Side-chain swaps in a minibinder against gamma-soluble NSF attachment protein

The target was gamma-soluble NSF attachment protein from Poaceae.

Target sequence: VPCVQAYLSAIIIYLYAHDFQQAQKCYNDCSEVQGFLSSDQNRCAMKLLSAYEEGDAEEIKRAAQSSAINHLDHVVIRLARKLPTGDLQAIKKDVGGDDGDSLDEDDLT

Starting binder sequence: SEEKEEEEEKEIKLFIEIRKPLFDVFKRILKEANNPNPEEIMERFERKVEREVIKNPDDPYRVMLAFLRFIAEELLELIEEEEEEERRRN

Here is the predicted structure of the unmutated complex.
């Protein structure tokens, strides 16, 4: 579905821009779209966002090489391969702006 | 069917709503990039988007994918320019 590819591409752009809040909002908005929750693009986006949240540079690189990203436009694939991993402290500050209430164990299982 | 049309319409509305924040982020990156010609980059980007809209007036998904591609293209150009400047430092 072209919509899910667009959302994943947008999340990559937001992450490049060090705007984790917009990337997270974009992911949350995509969750309202039928088909995104079961898609490879959803799993990739979740892995990328989680990796940035944890400051895990190796996982960011692994997620950026995933199959879901390789199906995007070639230019977006190249951008994903250049995602920043060097200033995770600045990205962590942006992540810390959210309330932690929404994702407890009961909601996910 | 009516169910498919309603779902498609919701997807188009959501897609339109995320376009402005993407454009705002792109503008911010251009201002921050220490680029002497951000107006030129924006003008060329806008021309590309306009041509795509004219080519595909009834296909908002195609236009949005092109919009994202064009942003990524300009970002890669900025990255490559920065990398080239670093090499000249040697």
């Amino acid at each position: 579905v072209p919509c899910v590819q667009a959302y994943l591409s947008a999340i990559i752009i937001y992450l490049y821009a060090h705007d984790f809040q917009q990337a997270q909002k974009c992911y949350n908005d995509c969750s309202e779209v039928q088909g995104f929750l079961s898609s490879d693009q959803n799993r990739c986006a979740m892995k990328l966002l989680s990796a940035y949240e944890e400051g895990d540079a190796e996982e960011i690189k692994r997620a950026a090489q995933s199959s879901a990203i390789n199906h995007l436009d070639h230019v977006v694939i190249r951008l994903a391969r250049k995602l920043p991993t060097g200033d995770l402290q600045a990205i962590k500050k942006d992540v810390g702006g959210d309330d932690g209430d929404s994702l407890d164990e009961d909601d996910l299982t | 069917s009516e169910e498919k049309e309603e779902e498609e319409e919701k997807e188009i509305k959501l897609f339109i709503e995320i376009r402005k924040p993407l454009f705002d982020v792109f503008k911010r990156i251009l201002k921050e990039a220490n680029n002497p010609n951000p107006e030129e980059i924006m003008e060329r980007f806008e021309r590309k988007v306009e041509r795509e809209v004219i080519k595909n007036p009834d296909d908002p998904y195609r236009v949005m994918l092109a919009f994202l591609r064009f942003i990524a293209e300009e970002l890669l150009e900025l990255i490559e320019e920065e990398e080239e400047e670093e090499r000249r430092r040697n």

All structures and effects described here were computed predictions, and none was confirmed by experiment.

In round 1, Leu68Tyr + Ile71Arg + Ala72Phe + Leu75Phe sharply decreased predicted affinity relative to the starting binder. The original residues, on helix 3, had covered a largely nonpolar target surface including Ala6, Ala10, Ile13, Val75 and Leu79. The variant could not be placed reliably, perhaps because its larger side chains did not fit.

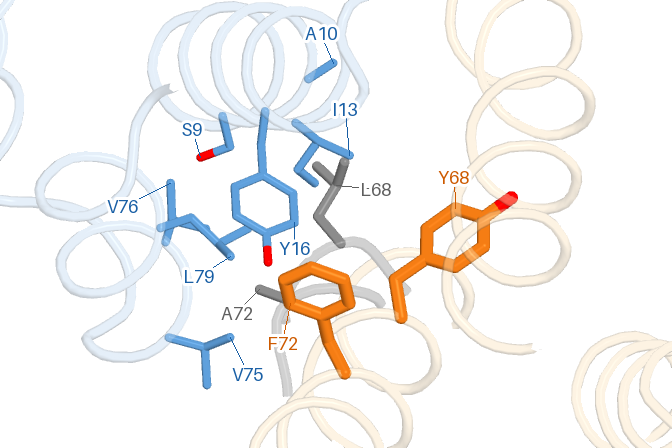
Ala72Phe and Leu68Tyr, with old side chains gray and new ones orange, near target Ala10, Ile13, Val75 and Val76 in blue. Throughout, dashed lines are the polar contacts of just the one model drawn; the text counts only contacts that most of the models share.

Round 2, Leu14Ile + Tyr61Gln, outperformed the start in silico and became the running best. On helix 1, Ile14 packed against target Tyr7 and Cys30, where leucine had only grazed the surface. On helix 3, Gln61 gave up most of tyrosine's contact with target Pro2 and Cys3. The branched isoleucine may have fitted better, although neither swap was tested alone.

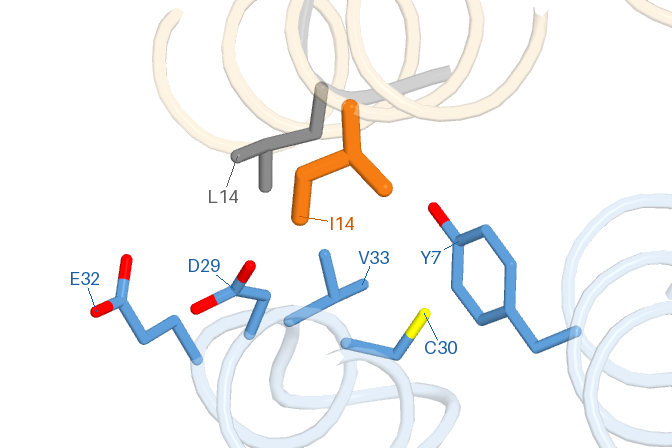
Leu14Ile beside target Tyr7, Asp29, Cys30 and Val33.

In round 3, Glu11Asn increased predicted affinity and was carried forward. The helix 1 glutamate had rested against target Cys3 and Val33. Asparagine stayed on Cys3 and hydrogen-bonded to target Tyr7, suggesting that a short, neutral amide suited this site.

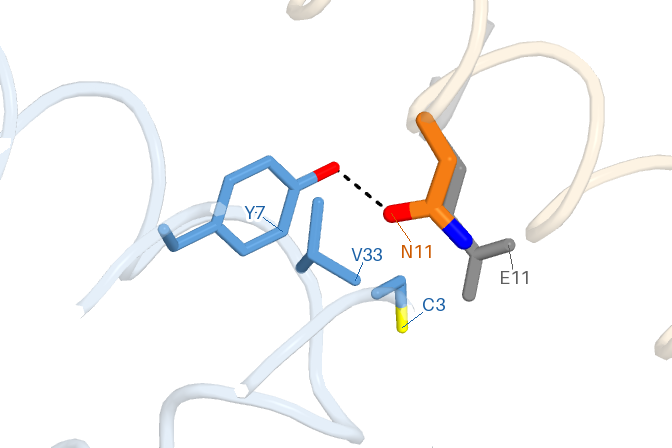
Glu11Asn among target Cys3, Tyr7 and Val33.

Round 4 introduced Glu7Asp + Asn11Tyr + Leu22Met + Arg28Leu, and predicted affinity decreased steeply. Along helix 1, Asp7 and Met22 preserved their predecessors' contacts. However, Tyr11 replaced the hydrogen bond to target Tyr7 with packing, and Leu28 lost arginine's bond to the backbone of target Ala17. Either polar loss could have contributed.

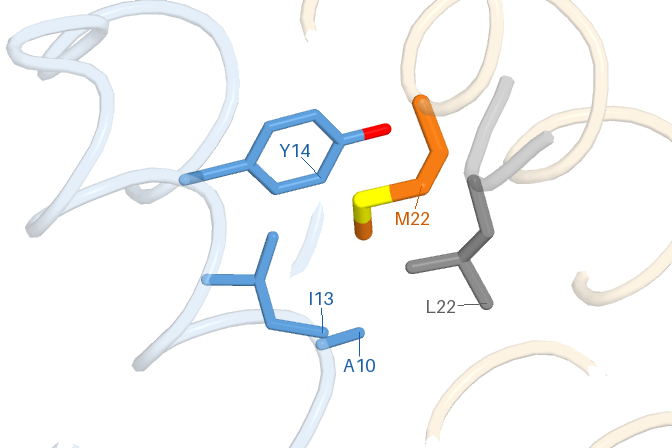
Leu22Met against target Ala10, Ile13 and Tyr14.

Glu3Ala + Leu22Phe, in round 5, greatly underperformed the running best in silico. Binder position 3 had no stable contact before or after, while Phe22 met target Ala10, Ile13 and Tyr14 as leucine had. The bulkier ring, being in the interface, was the likelier cause.

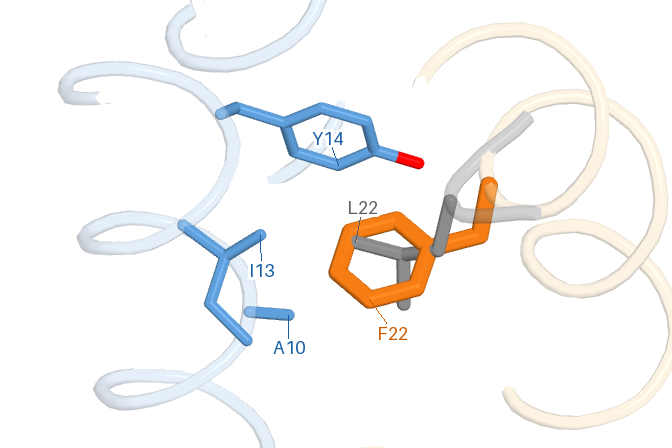
Leu22Phe against target Ala10, Ile13 and Tyr14.

In round 6, Lys10Thr + Leu65Tyr + Leu68Ile + Glu73Lys produced a large decrease in predicted affinity. Thr10 gained packing with target Val33, but helix 3 loosened. Tyr65 left target Pro2 and Ala6, Ile68 no longer reached target Ala10 or Ile13, and Lys73 only brushed target Val75. This thinner nonpolar coverage plausibly outweighed the gain.

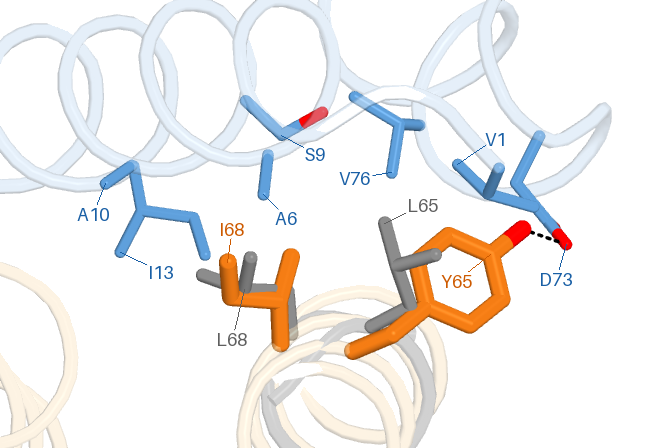
Leu68Ile and Leu65Tyr near target Val1, Ala6, Ser9, Ala10 and Ile13.

Round 7, Arg28Lys + Ile71Val + Leu76Trp + Glu83Met, underperformed by a wide margin in silico. Lys28 lost the hydrogen bond to target Ala17, and Met83 could not keep glutamate's salt bridge with target Lys82. Val71 still touched target Ile13, while Trp76 on helix 3 exchanged target Leu79 for Lys82. The lost polar contacts and tryptophan's bulk were both possible causes.

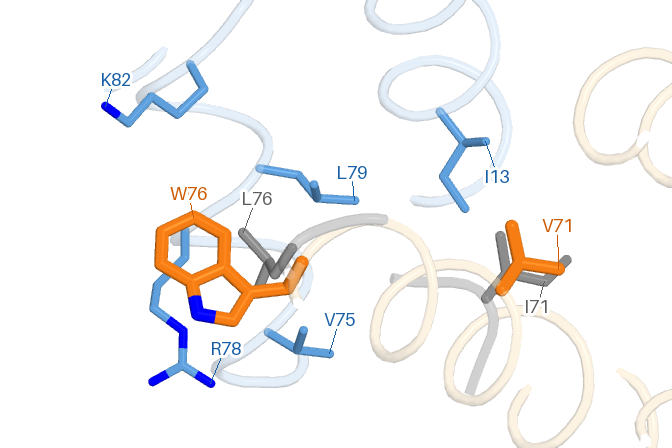
Leu76Trp and Ile71Val with target Ile13, Val75, Arg78, Leu79 and Lys82.

In round 8, Leu65Val left predicted affinity essentially unchanged and was not kept. Leucine had lain against target Pro2 and Ala6, whereas the shorter valine scarcely reached Ala6. Either that packing mattered little, or changes elsewhere compensated, such as a salt bridge between binder Arg28 and target Asp19.

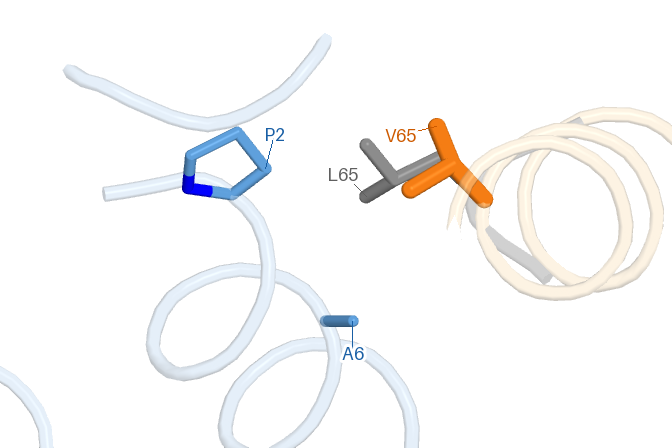
Leu65Val beside target Pro2 and Ala6.

Round 9 tested Leu22Phe alone, and predicted affinity decreased sharply. The ring retained leucine's target partners, Ala10, Ile13 and Tyr14, so those contacts did not explain the result. This swap was nevertheless sufficient for a large loss, possibly because a rigid ring fitted poorly in a space suited to leucine.

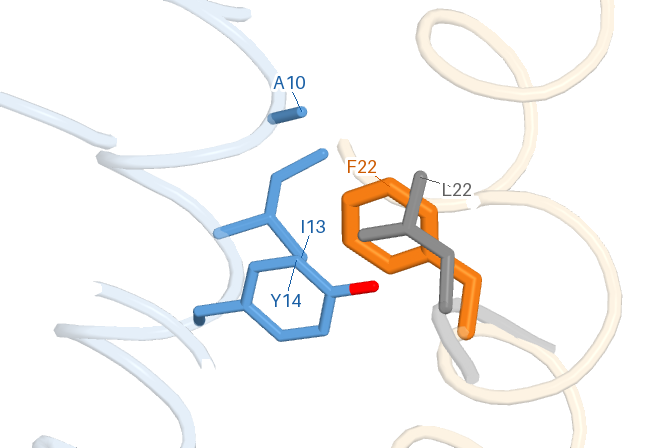
Leu22Phe with target Ala10, Ile13 and Tyr14.

Gln61Glu + Leu68Tyr + Arg69His + Ala72Ile, in round 10, strongly underperformed in silico. Glu61 lost target Pro2, and Tyr68 only skimmed the patch that leucine had covered. His69 held target Asp73 by a hydrogen bond in place of arginine's salt bridge, while Ile72 remained on target Val75 and Val76. Binder Leu65, Ile71 and Glu73 also lost packing, suggesting that added bulk had displaced helix 3.

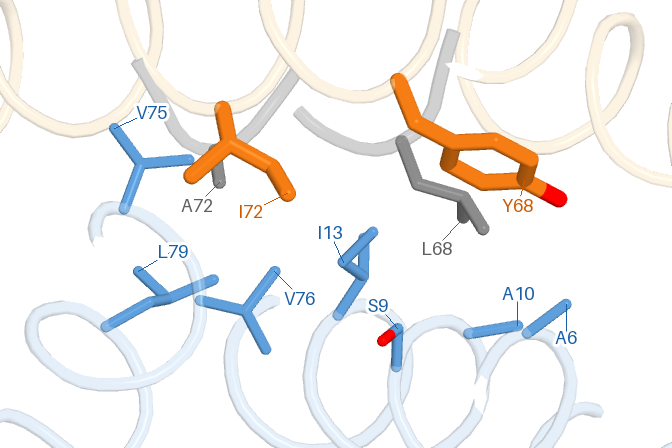
Leu68Tyr and Ala72Ile facing target Ala6, Ala10, Ile13, Val75 and Val76.

In round 11, Leu22Phe + Val25Thr greatly decreased predicted affinity. Phe22 again kept leucine's partners. One helical turn along, valine had touched target Tyr14 and Ala17, but the more polar threonine met only Tyr14. Because Leu22Phe was costly by itself, threonine's effect remained unclear.

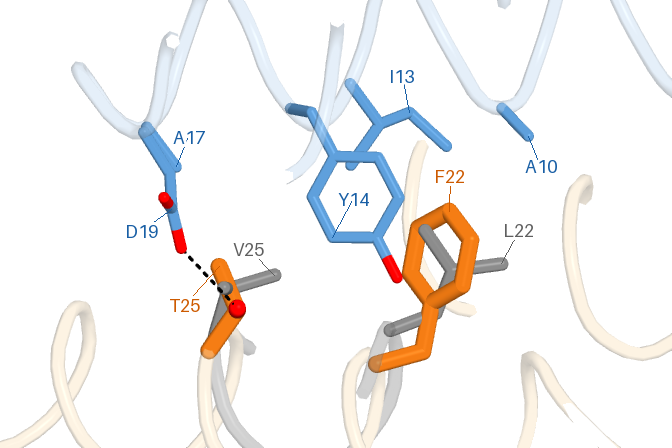
Leu22Phe and Val25Thr near target Ala10, Ile13, Tyr14 and Ala17.

With Leu76Glu in round 12, predicted affinity decreased steeply. Leucine had packed against target Val75, Arg78 and Leu79. Glutamate formed a salt bridge with Arg78 but lost both nonpolar neighbours, and in this design the charge pair apparently did not repay that loss.

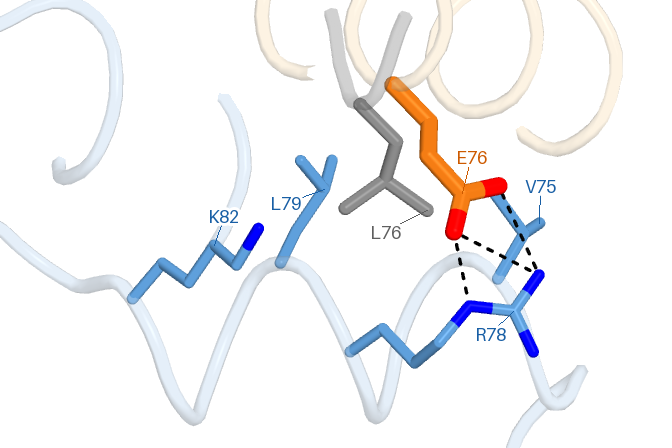
Leu76Glu beside target Val75, Arg78, Leu79 and Lys82.

Round 13 isolated Leu68Tyr, which underperformed the running best by far in silico. Tyrosine contacted target Ala6, Ser9, Ala10 and Ile13 just as leucine had, so no missing partner accounted for the result. A large ring with a polar hydroxyl may have been hard to bury against this mostly nonpolar surface.

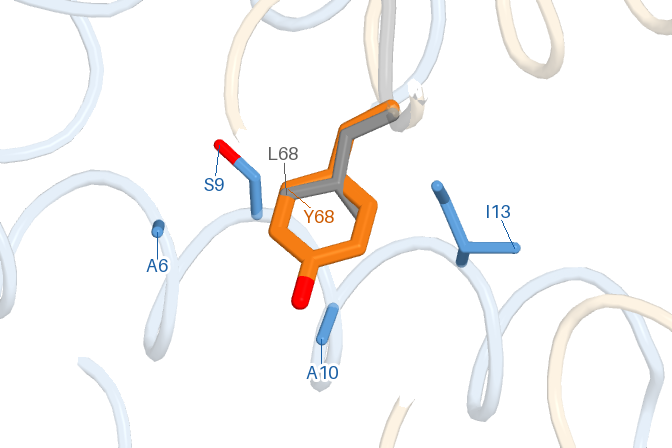
Leu68Tyr against target Ala6, Ser9, Ala10 and Ile13.

In round 14, Ile14Leu + Leu76Gly brought a large decrease in predicted affinity. The restored Leu14 kept target Tyr7 and Cys30 and added Asp29, whereas Gly76 retained only a faint contact with target Val75. Glycine has no side chain to pack and tends to destabilize helices, making it the more probable cause, although the swaps were not separated.

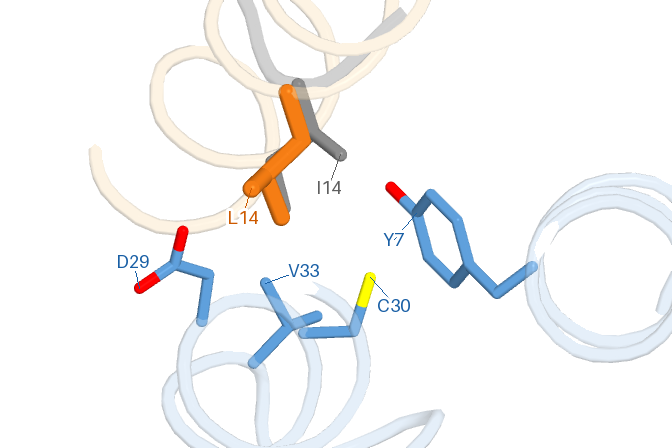
Ile14Leu among target Tyr7, Asp29, Cys30 and Val33.

Round 15 combined Glu17Arg + Ile18Met + Pro21Ser + Leu76Glu, which increased predicted affinity and gave a new running best. On helix 1, Arg17 replaced a like-charge approach to target Asp29 with a salt bridge. Met18 settled against target Tyr7, Ala10 and Cys26, where isoleucine had made only marginal contact. Ser21 traded proline's packing on target Tyr14 for hydrogen bonds to target Tyr14 and Gln22.

Glu76 again lost target Val75, but this time it kept target Leu79 and paired with both Arg78 and Lys82. The helix 1 swaps may have outweighed its cost or allowed it to sit more favorably, and no single swap could be credited.

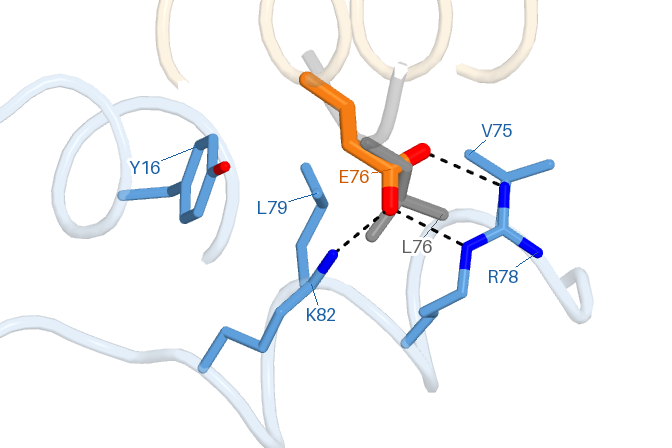
Leu76Glu with target Tyr16, Val75, Arg78, Leu79 and Lys82.

In round 16, Gln61Glu + Glu76Asp underperformed in silico and was not kept. Glu61 added target Cys3 to the existing Pro2 contact. Asp76 preserved the salt bridge to target Arg78 but lost the one to Lys82, along with glutamate's packing. Aspartate was plausibly too short, though Glu61 may also have contributed.

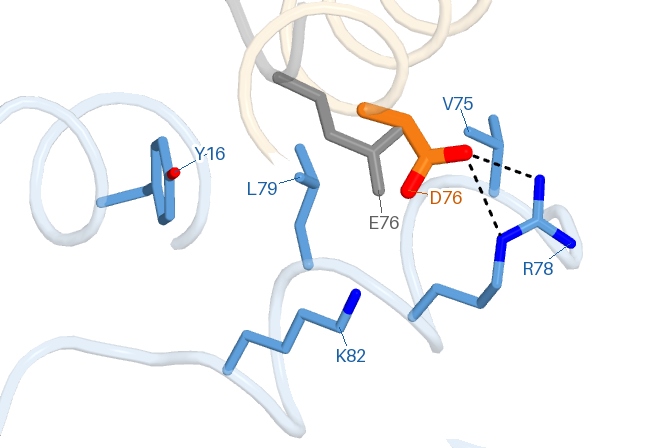
Glu76Asp near target Arg78, Leu79 and Lys82.

The best design overall came from round 15 and far outperformed the start in silico. It carried Glu11Asn + Leu14Ile + Glu17Arg + Ile18Met + Pro21Ser + Tyr61Gln + Leu76Glu.

Final binder sequence: SEEKEEEEEKNIKIFIRMRKSLFDVFKRILKEANNPNPEEIMERFERKVEREVIKNPDDPQRVMLAFLRFIAEELEELIEEEEEEERRRN

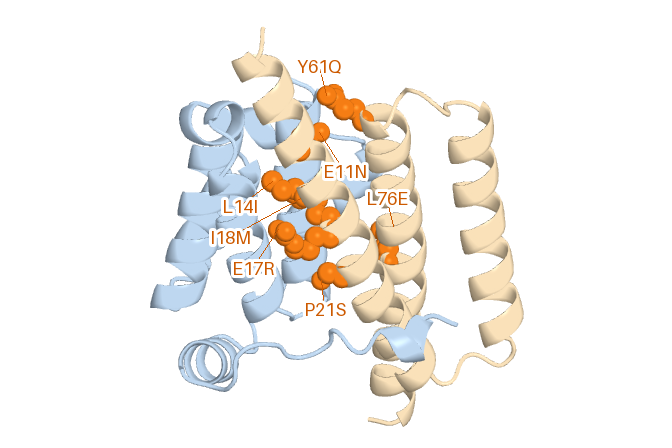
The final complex, with the target pale blue, the binder pale orange and side chains that differ from the start as orange spheres.

The predictions favored a binder with an aliphatic centre, in which Leu22 and Leu68 together covered target Ala6, Ala10, Ile13 and Tyr14. Ile71 and the small Ala72 adjoined them, but were varied only in combinations, while position 65 tolerated valine. On helix 1, the clearest preference was for Asn11, hydrogen-bonded to target Tyr7. Grouped swaps also supported nonpolar Ile14 and Met18 near that tyrosine, a positive Arg17 opposite target Asp29, and a small polar Ser21 by target Tyr14 and Gln22. Binder Arg28 and Arg69 were retained opposite target Asp19 and Asp73.

At binder position 76, the predictions favored a side chain able to pack against both target Arg78 and Leu79, either leucine or, only alongside the round 15 swaps on helix 1, glutamate. Designs with glycine, aspartate or tryptophan there fared worse, though each had other swaps too. The changes most clearly disfavored were Leu22Phe, Leu68Tyr and Leu76Glu on its own.